A protein that binds a β-sheet must cover exposed hydrocarbon side chains without stranding the charged groups around them. The RCK C-terminal domain-containing protein from Caldisericum exile poses this problem with strands bearing leucine, isoleucine, valine and phenylalanine, interspersed with acidic and basic residues.

Target sequence: MGVRTANRITSANILDYIENSPEIDLLEYKIIHKDLTGKTLLELALRKRFGVSVIATRRGEDLIVSPSAQEKFLEGDVIFIIGRTENSFAFKEALEK

The starting binder, a helical miniprotein of 80 residues: SQVERIFGTVRRLIEGAKSPRLARQVVDFSVVLLRHLAGLSPRVAEQVRAKIHEYRDEQARRGNRNAALMYRELAERLAQ

The predicted pose of the binder on its target:
């Protein structure tokens, strides 16, 4: 019997990414900045640059959990970002410039 | 606190899930967030479990059956 591909990213992968963090912040950020629109998670390299991870994107009536590195940010997306408090703060400040 | 901020988000999403598809997406997302919290320490994991039970019971008392079931599923998935 043919079976659909069952390859999935589990929550354990995300938890292993951010282990032993004593203080974590969750940010909701609406994409309105032109520098972010149309770019992928891979192109922005948020983990390497800021030490934060995008764990979901709300787009209209959809919630895209664990978006792929190729997922592009669209204007109006609300991204959910998790990271250590100091890293989340630095990311927020970079966007406000 | 981060526990309060994350549960604020989870509660808003659960109460706003108006279709079975969105409800599944919300539960999946909530598991990701709450497993992160539970992984911080045994004390935080206990807080997460307690809040899930509290909110499930609250929704059941309010007659919000779908929301109560979503919290029940969260508790089950986090117990593994």
């Amino acid at each position: 019997m043919g079976v659909r591909t069952a390859n999935r990213i589990t929550s354990a992968n995300i938890l292993d990414y951010i282990e032993n963090s004593p203080e974590i912040d969750l940010l909701e950020y609406k994409i309105i900045h032109k520098d972010l629109t149309g770019k992928t998670l891979l192109e922005l390299a948020l983990r390497k640059r800021f030490g934060v991870s995008v764990i979901a994107t709300r787009r209209g009536e959809d919630l895209i959990v664990s978006p792929s590195a190729q997922e592009k940010f669209l204007e109006g997306d609300v991204i959910f970002i998790i990271g250590r408090t100091e890293n989340s703060f630095a990311f927020k400040e970079a966007l406000e410039k | 606190s981060q526990v309060e901020r994350i549960f604020g988000t989870v509660r808003r999403l659960i109460e706003g899930a108006k279709s079975p598809r969105l409800a599944r997406q919300v539960v999946d997302f909530s598991v990701v967030l709450l497993r992160h919290l539970a992984g911080l320490s045994p004390r935080v994991a206990e807080q997460v479990r307690a809040k899930i039970h509290e909110y499930r019971d609250e929704q059941a008392r309010r007659g919000n059956r779908n929301a109560a079931l979503m919290y029940r599923e969260l508790a089950e998935r986090l117990a593994q």

Every structure and outcome here is a computed prediction, not a laboratory measurement. Each variant is built on and compared with the baseline, the best design so far. Substituted residues always belong to the binder.

The first variant is Arg5→Leu, in helix 1, where the arginine forms a salt bridge with target Asp25. Under this substitution, predicted affinity moves downward. No reliable pose emerges, plausibly because leucine cannot pair with the acidic edge of the site. Arg5 stays.

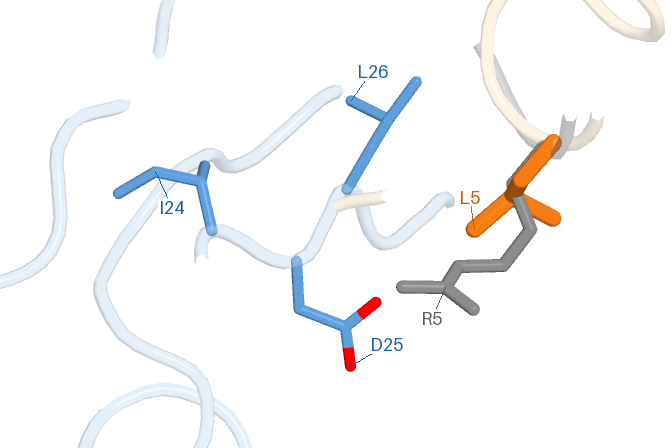
Arg5→Leu overlaid on the baseline pose near target Ile24, Asp25 and Leu26, with the old side chain gray, the new one orange and target residues blue. Dashes in these pictures mark polar contacts in a single prediction; the text follows the consensus of the predictions, so the two can differ.

The next variant combines Gln2→Val, Arg21→Tyr, Phe29→His and Leu33→Asn. Gln2 hydrogen-bonds to the backbone of target Ile24, and Arg21 pairs with target Asp62. In helix 2, Phe29 covers target Ile55, Ala56, Leu63 and Val65, while Leu33 grazes target Leu26 and Ile55. Relative to the baseline, modelled binding deteriorates. The pose is uncertain, and with polar links and nonpolar cover removed together, no single cause can be assigned.

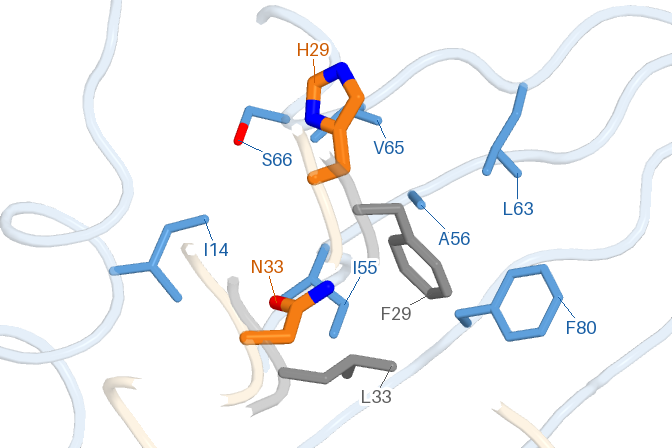
Phe29→His and Leu33→Asn overlaid on the baseline pose near target Ile55, Ala56, Leu63 and Val65.

Leu33→Glu alone puts a charge in place of that light contact with target Leu26 and Ile55. The baseline is predicted to remain the better binder. The variant finds no dependable placement, probably because a carboxylate gives up water here without gaining a partner.

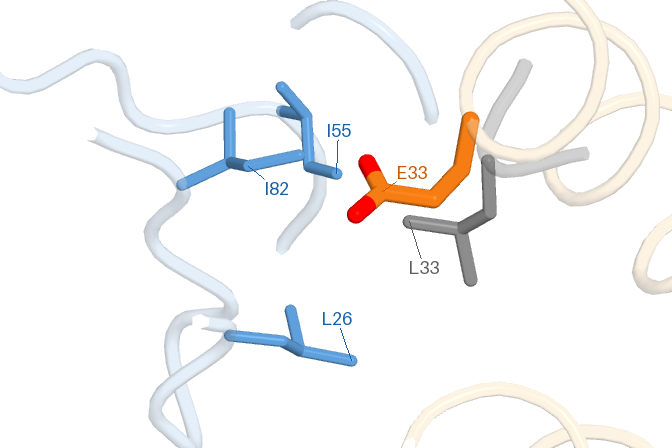
Leu33→Glu overlaid on the baseline pose near target Leu26, Ile55 and Ile82.

Leu33→His replaces the same leucine with a polar ring. Computed affinity falls, and the pose is again unresolved. Taken with the glutamate result, this suggests that the patch prefers hydrocarbon even where contact is light. Leu33 stays.

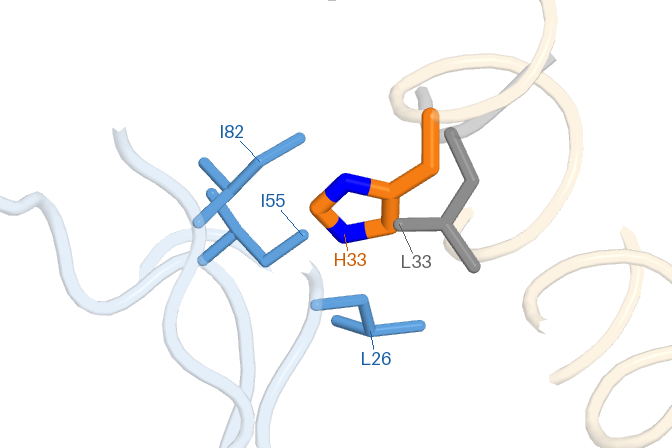
Leu33→His overlaid on the baseline pose near target Leu26, Ile55 and Ile82.

Ile6→Leu with Phe29→Val alters the helix 1 residue resting on target Leu26 and shrinks the side chain spanning target Ile55, Ala56, Leu63 and Val65. Predicted binding weakens, and no clear arrangement is found. Valine may be too short to replace the ring, although the two effects cannot be separated.

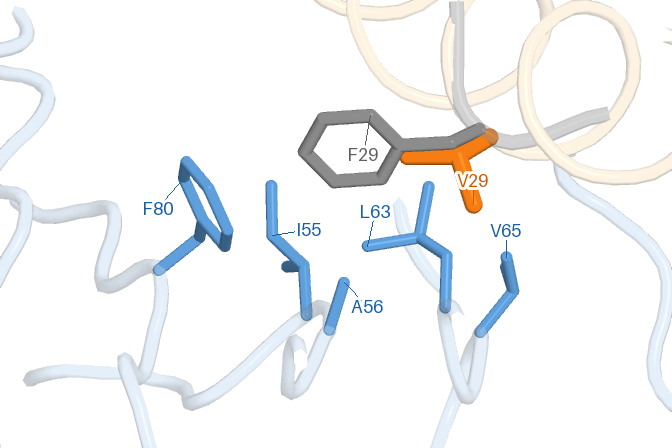
Phe29→Val overlaid on the baseline pose near target Ile55, Ala56, Leu63, Val65 and Phe80.

Ile6→Val with Val26→Ala trims the residue on target Leu26 and another that just reaches target Leu63. The variant is predicted to outperform the baseline and replaces it. Neither smaller residue keeps a steady contact, but the pose shifts. Binder Asp28, Val32 and Leu37 gain target Val65, Ile55 and Ile24, respectively, while Arg5 loses target Asp25 and Phe29 loses target Val65. The benefit may come from this reseating.

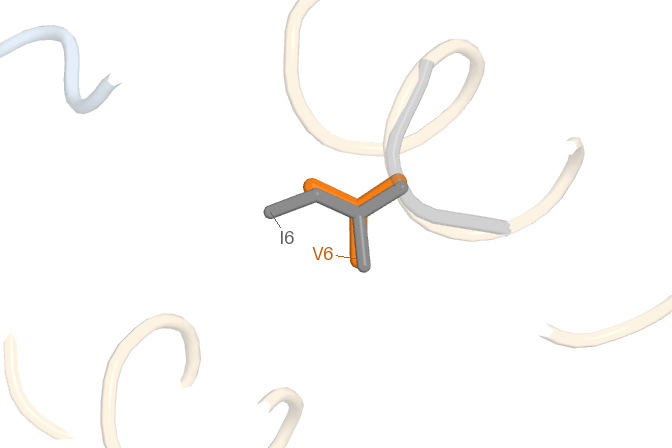
Ile6→Val, with the old binder laid onto the new pose and no target residue close enough to draw.

Leu22→Gln changes a helix 2 residue that brushes target Glu61. Modelled affinity moves upward, and the substitution is kept. Gln22 has no persistent partner, and binder Gln25 loses a hydrogen bond to target Asp62. An amide may suit these acidic surroundings, but the contacts do not explain the gain.

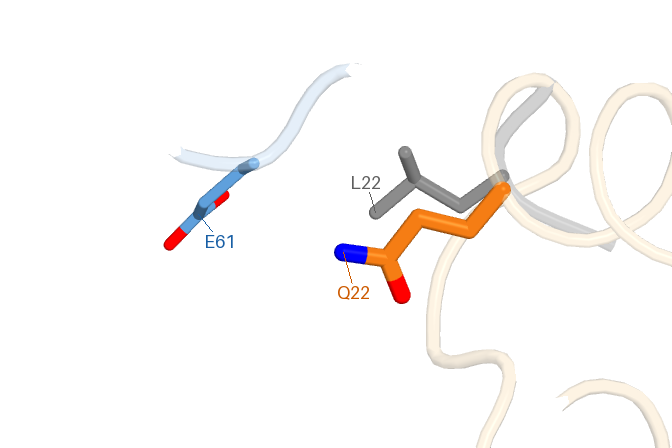
Leu22→Gln beside target Glu61.

His36→Arg lengthens a helix 2 residue that now lies against target Ile82. Predicted binding improves, and Arg36 joins the baseline. It touches the same isoleucine, perhaps using its hydrocarbon stem while its charge stays in water; no new partner accounts for the result.

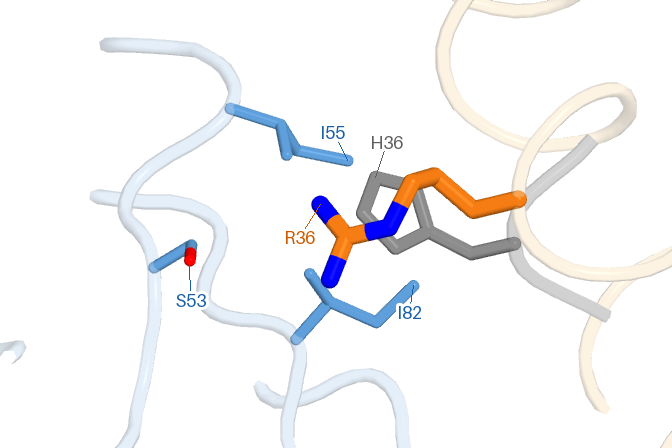
His36→Arg near target Ser53, Ile55 and Ile82.

Ala26→Val restores the original residue where alanine makes no lasting contact. The variant is expected to roughly match the baseline, which keeps alanine. Valine only skims target Leu63, apparently too lightly to matter.

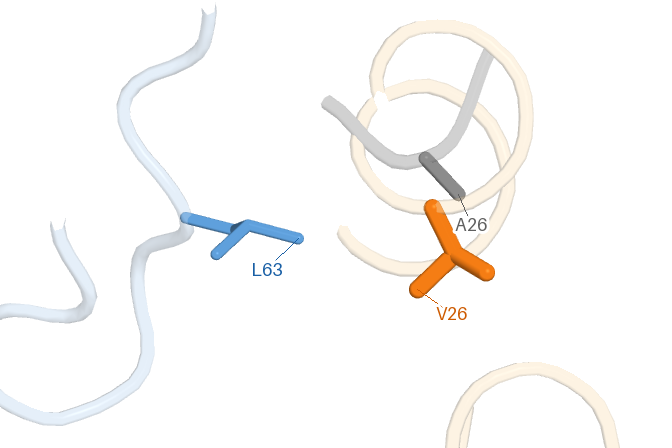
Ala26→Val beside target Leu63.

Arg21→Tyr, Gln25→Tyr, Leu33→Phe and Leu37→Val come together along helix 2. Arg21 pairs with target Asp62, and Gln25 lies on target Leu63 and hydrogen-bonds to its backbone. Leu33 now sits firmly on target Leu26 and Ile55, and Leu37 on target Ile24. Computed affinity drops steeply, with no credible pose. Lost polar links and altered nonpolar shapes could both contribute.

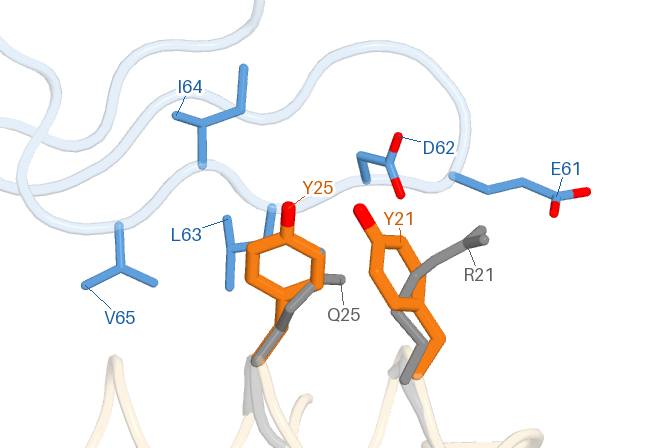
Gln25→Tyr and Arg21→Tyr overlaid on the baseline pose near target Glu61, Asp62 and Leu63.

Val6→Ile, Ala26→Val, Arg35→Glu and Pro42→Arg, the last in helix 3, change residues with no steady hold on the target. Modelled binding improves, and all four are carried forward. Ile6 regains target Leu26 and Val26 skims target Leu63, while Glu35 and Arg42 find no regular partner. Binder Gln22 hydrogen-bonds to the backbone of target Glu61, Gln25 bonds to target Asp62, and Val32 reaches target Val65, although Arg5 is without its bridge to target Asp25. Better packing may help, but no substitution can claim the credit, and Val26 alone made no clear difference.

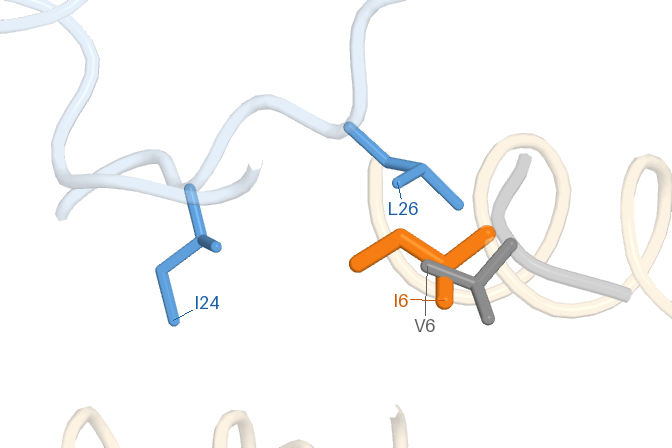
Val6→Ile near target Ile24 and Leu26.

Arg5→Asn shortens and neutralizes a residue now paired with target Glu23. The baseline is predicted to bind better and is retained. Asn5 makes no stable contact, binder Ile6 slides from target Leu26 to Ile24, and binder Asp28 and Val32 leave target Val65. As with leucine, the loss suggests that a long cation helps position helix 1.

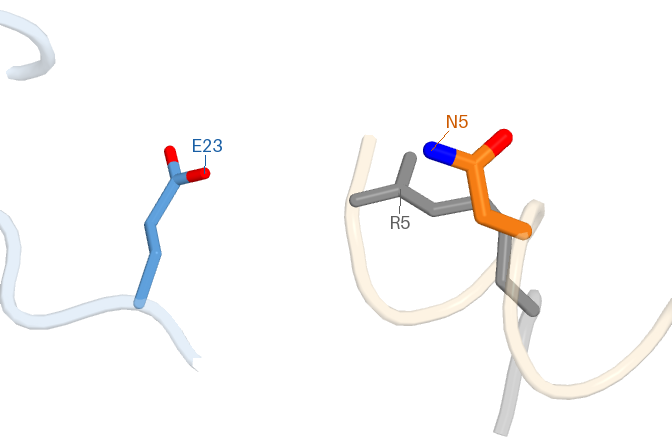
Arg5→Asn near target Glu23.

Another variant combines Arg12→Ile, Gln22→Tyr, Asp28→Asn and Arg36→Asn. Arg12 forms a salt bridge with target Glu28, Gln22 bonds to the backbone of target Glu61, and Asp28 rests on target Val65. Arg36 lightly meets target Ser53, Val54, Ser66 and Ile82. Predicted affinity falls sharply, and the binder cannot be placed with confidence. The broken salt bridge is one possible cause among several.

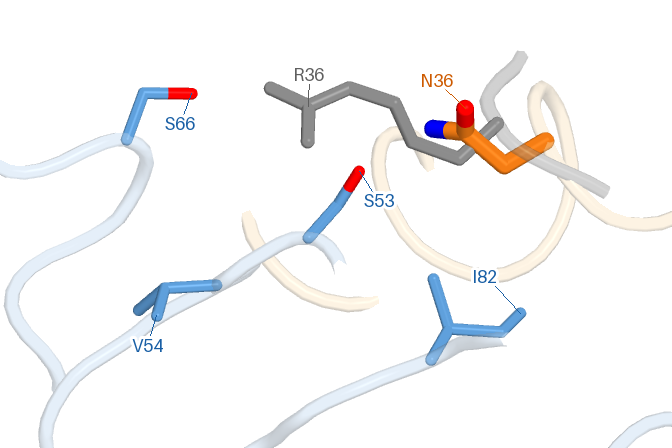
Arg36→Asn overlaid on the baseline pose near target Ser53, Val54, Ser66 and Ile82.

Phe29→Trp enlarges the ring now seated among target Ile55, Ala56, Leu63 and Phe80. Modelled binding deteriorates greatly, leaving no trustworthy pose. The indole is probably too bulky. Since histidine and valine also appeared in losing combinations, the surface seems to suit phenylalanine's size and nonpolar character.

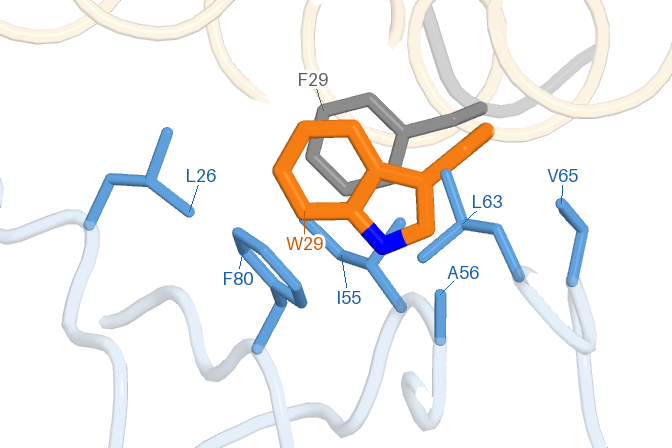
Phe29→Trp overlaid on the baseline pose near target Ile55, Ala56, Leu63 and Phe80.

Leu13→Tyr extends a helix 1 residue at the fringe of target Arg58, Leu63 and Phe80. The variant is predicted to bind about as well as the baseline and is not adopted. Tyrosine presses against all three and hydrogen-bonds to Arg58, but binder Gln22 loses its bond to target Glu61. Gain and loss may cancel.

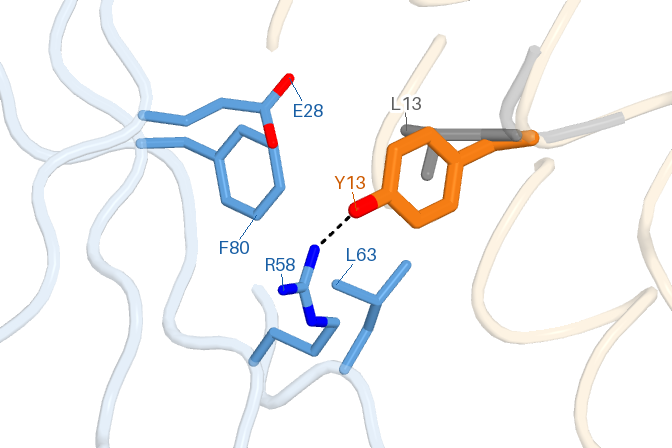
Leu13→Tyr near target Glu28, Arg58, Leu63 and Phe80.

Arg5→Tyr with Leu33→Lys replaces the partner of target Glu23 and the leucine covering target Leu26 and Ile55. Computed affinity moves far downward, and no settled pose results. Both changes echo earlier losses, removing a cation from the acidic edge and bringing polarity onto the nonpolar patch, though their shares are unknown.

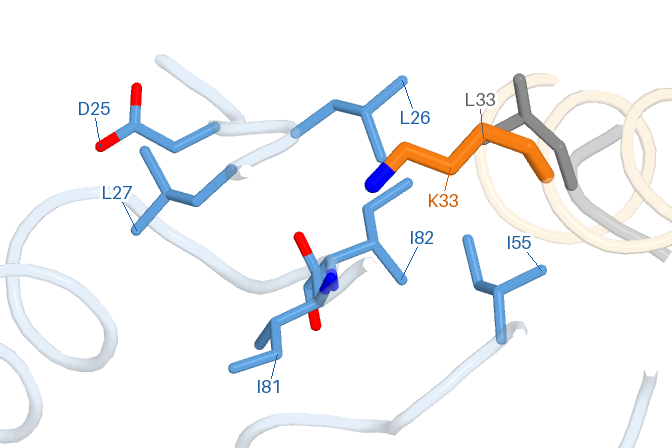
Leu33→Lys overlaid on the baseline pose near target Leu26, Ile55 and Ile82.

The best design is therefore the baseline established by Val6→Ile, Ala26→Val, Arg35→Glu and Pro42→Arg. It differs from the start by Leu22→Gln, Arg35→Glu, His36→Arg and Pro42→Arg, and is predicted to bind far better, with a confidently modelled interface.

Final sequence: SQVERIFGTVRRLIEGAKSPRQARQVVDFSVVLLERLAGLSRRVAEQVRAKIHEYRDEQARRGNRNAALMYRELAERLAQ

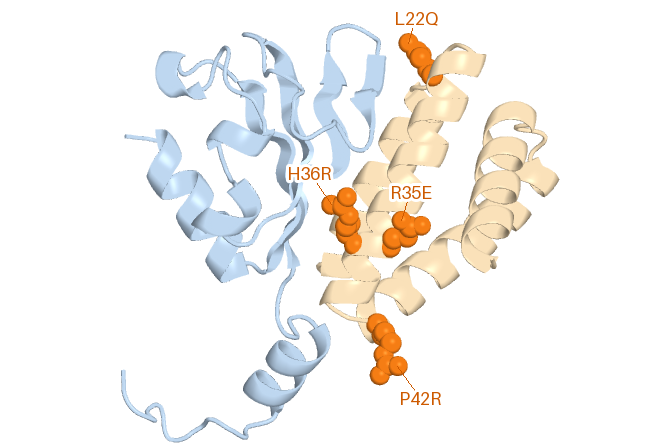
The final complex, with the target pale blue, the binder pale orange and side chains that differ from the start as orange spheres.

The predictions favor a closely fitted nonpolar center, with binder Phe29 on target Ile55, Ala56, Leu63 and Phe80, and binder Leu33 on target Leu26 and Ile55. Aliphatic binder residues Ile6, Val32, Leu37, Leu40 and Val44 extend the cover across target Leu26, Val65, Ile82 and Ile24, although most were never tested individually.

At the rim, the predictions favor long polar side chains. Binder Arg5, Arg12 and Arg21 pair with target Glu23, Glu28 and Asp62, with the clearest evidence for Arg5. Binder Gln2, Gln22 and Gln25 hydrogen-bond to exposed target backbone, and arginine is preferred to histidine at binder position 36. The changes to avoid are polar or charged residues at binder position 33, a larger ring at 29 and loss of the cation at 5. Added contact, as with Tyr13, need not raise predicted affinity.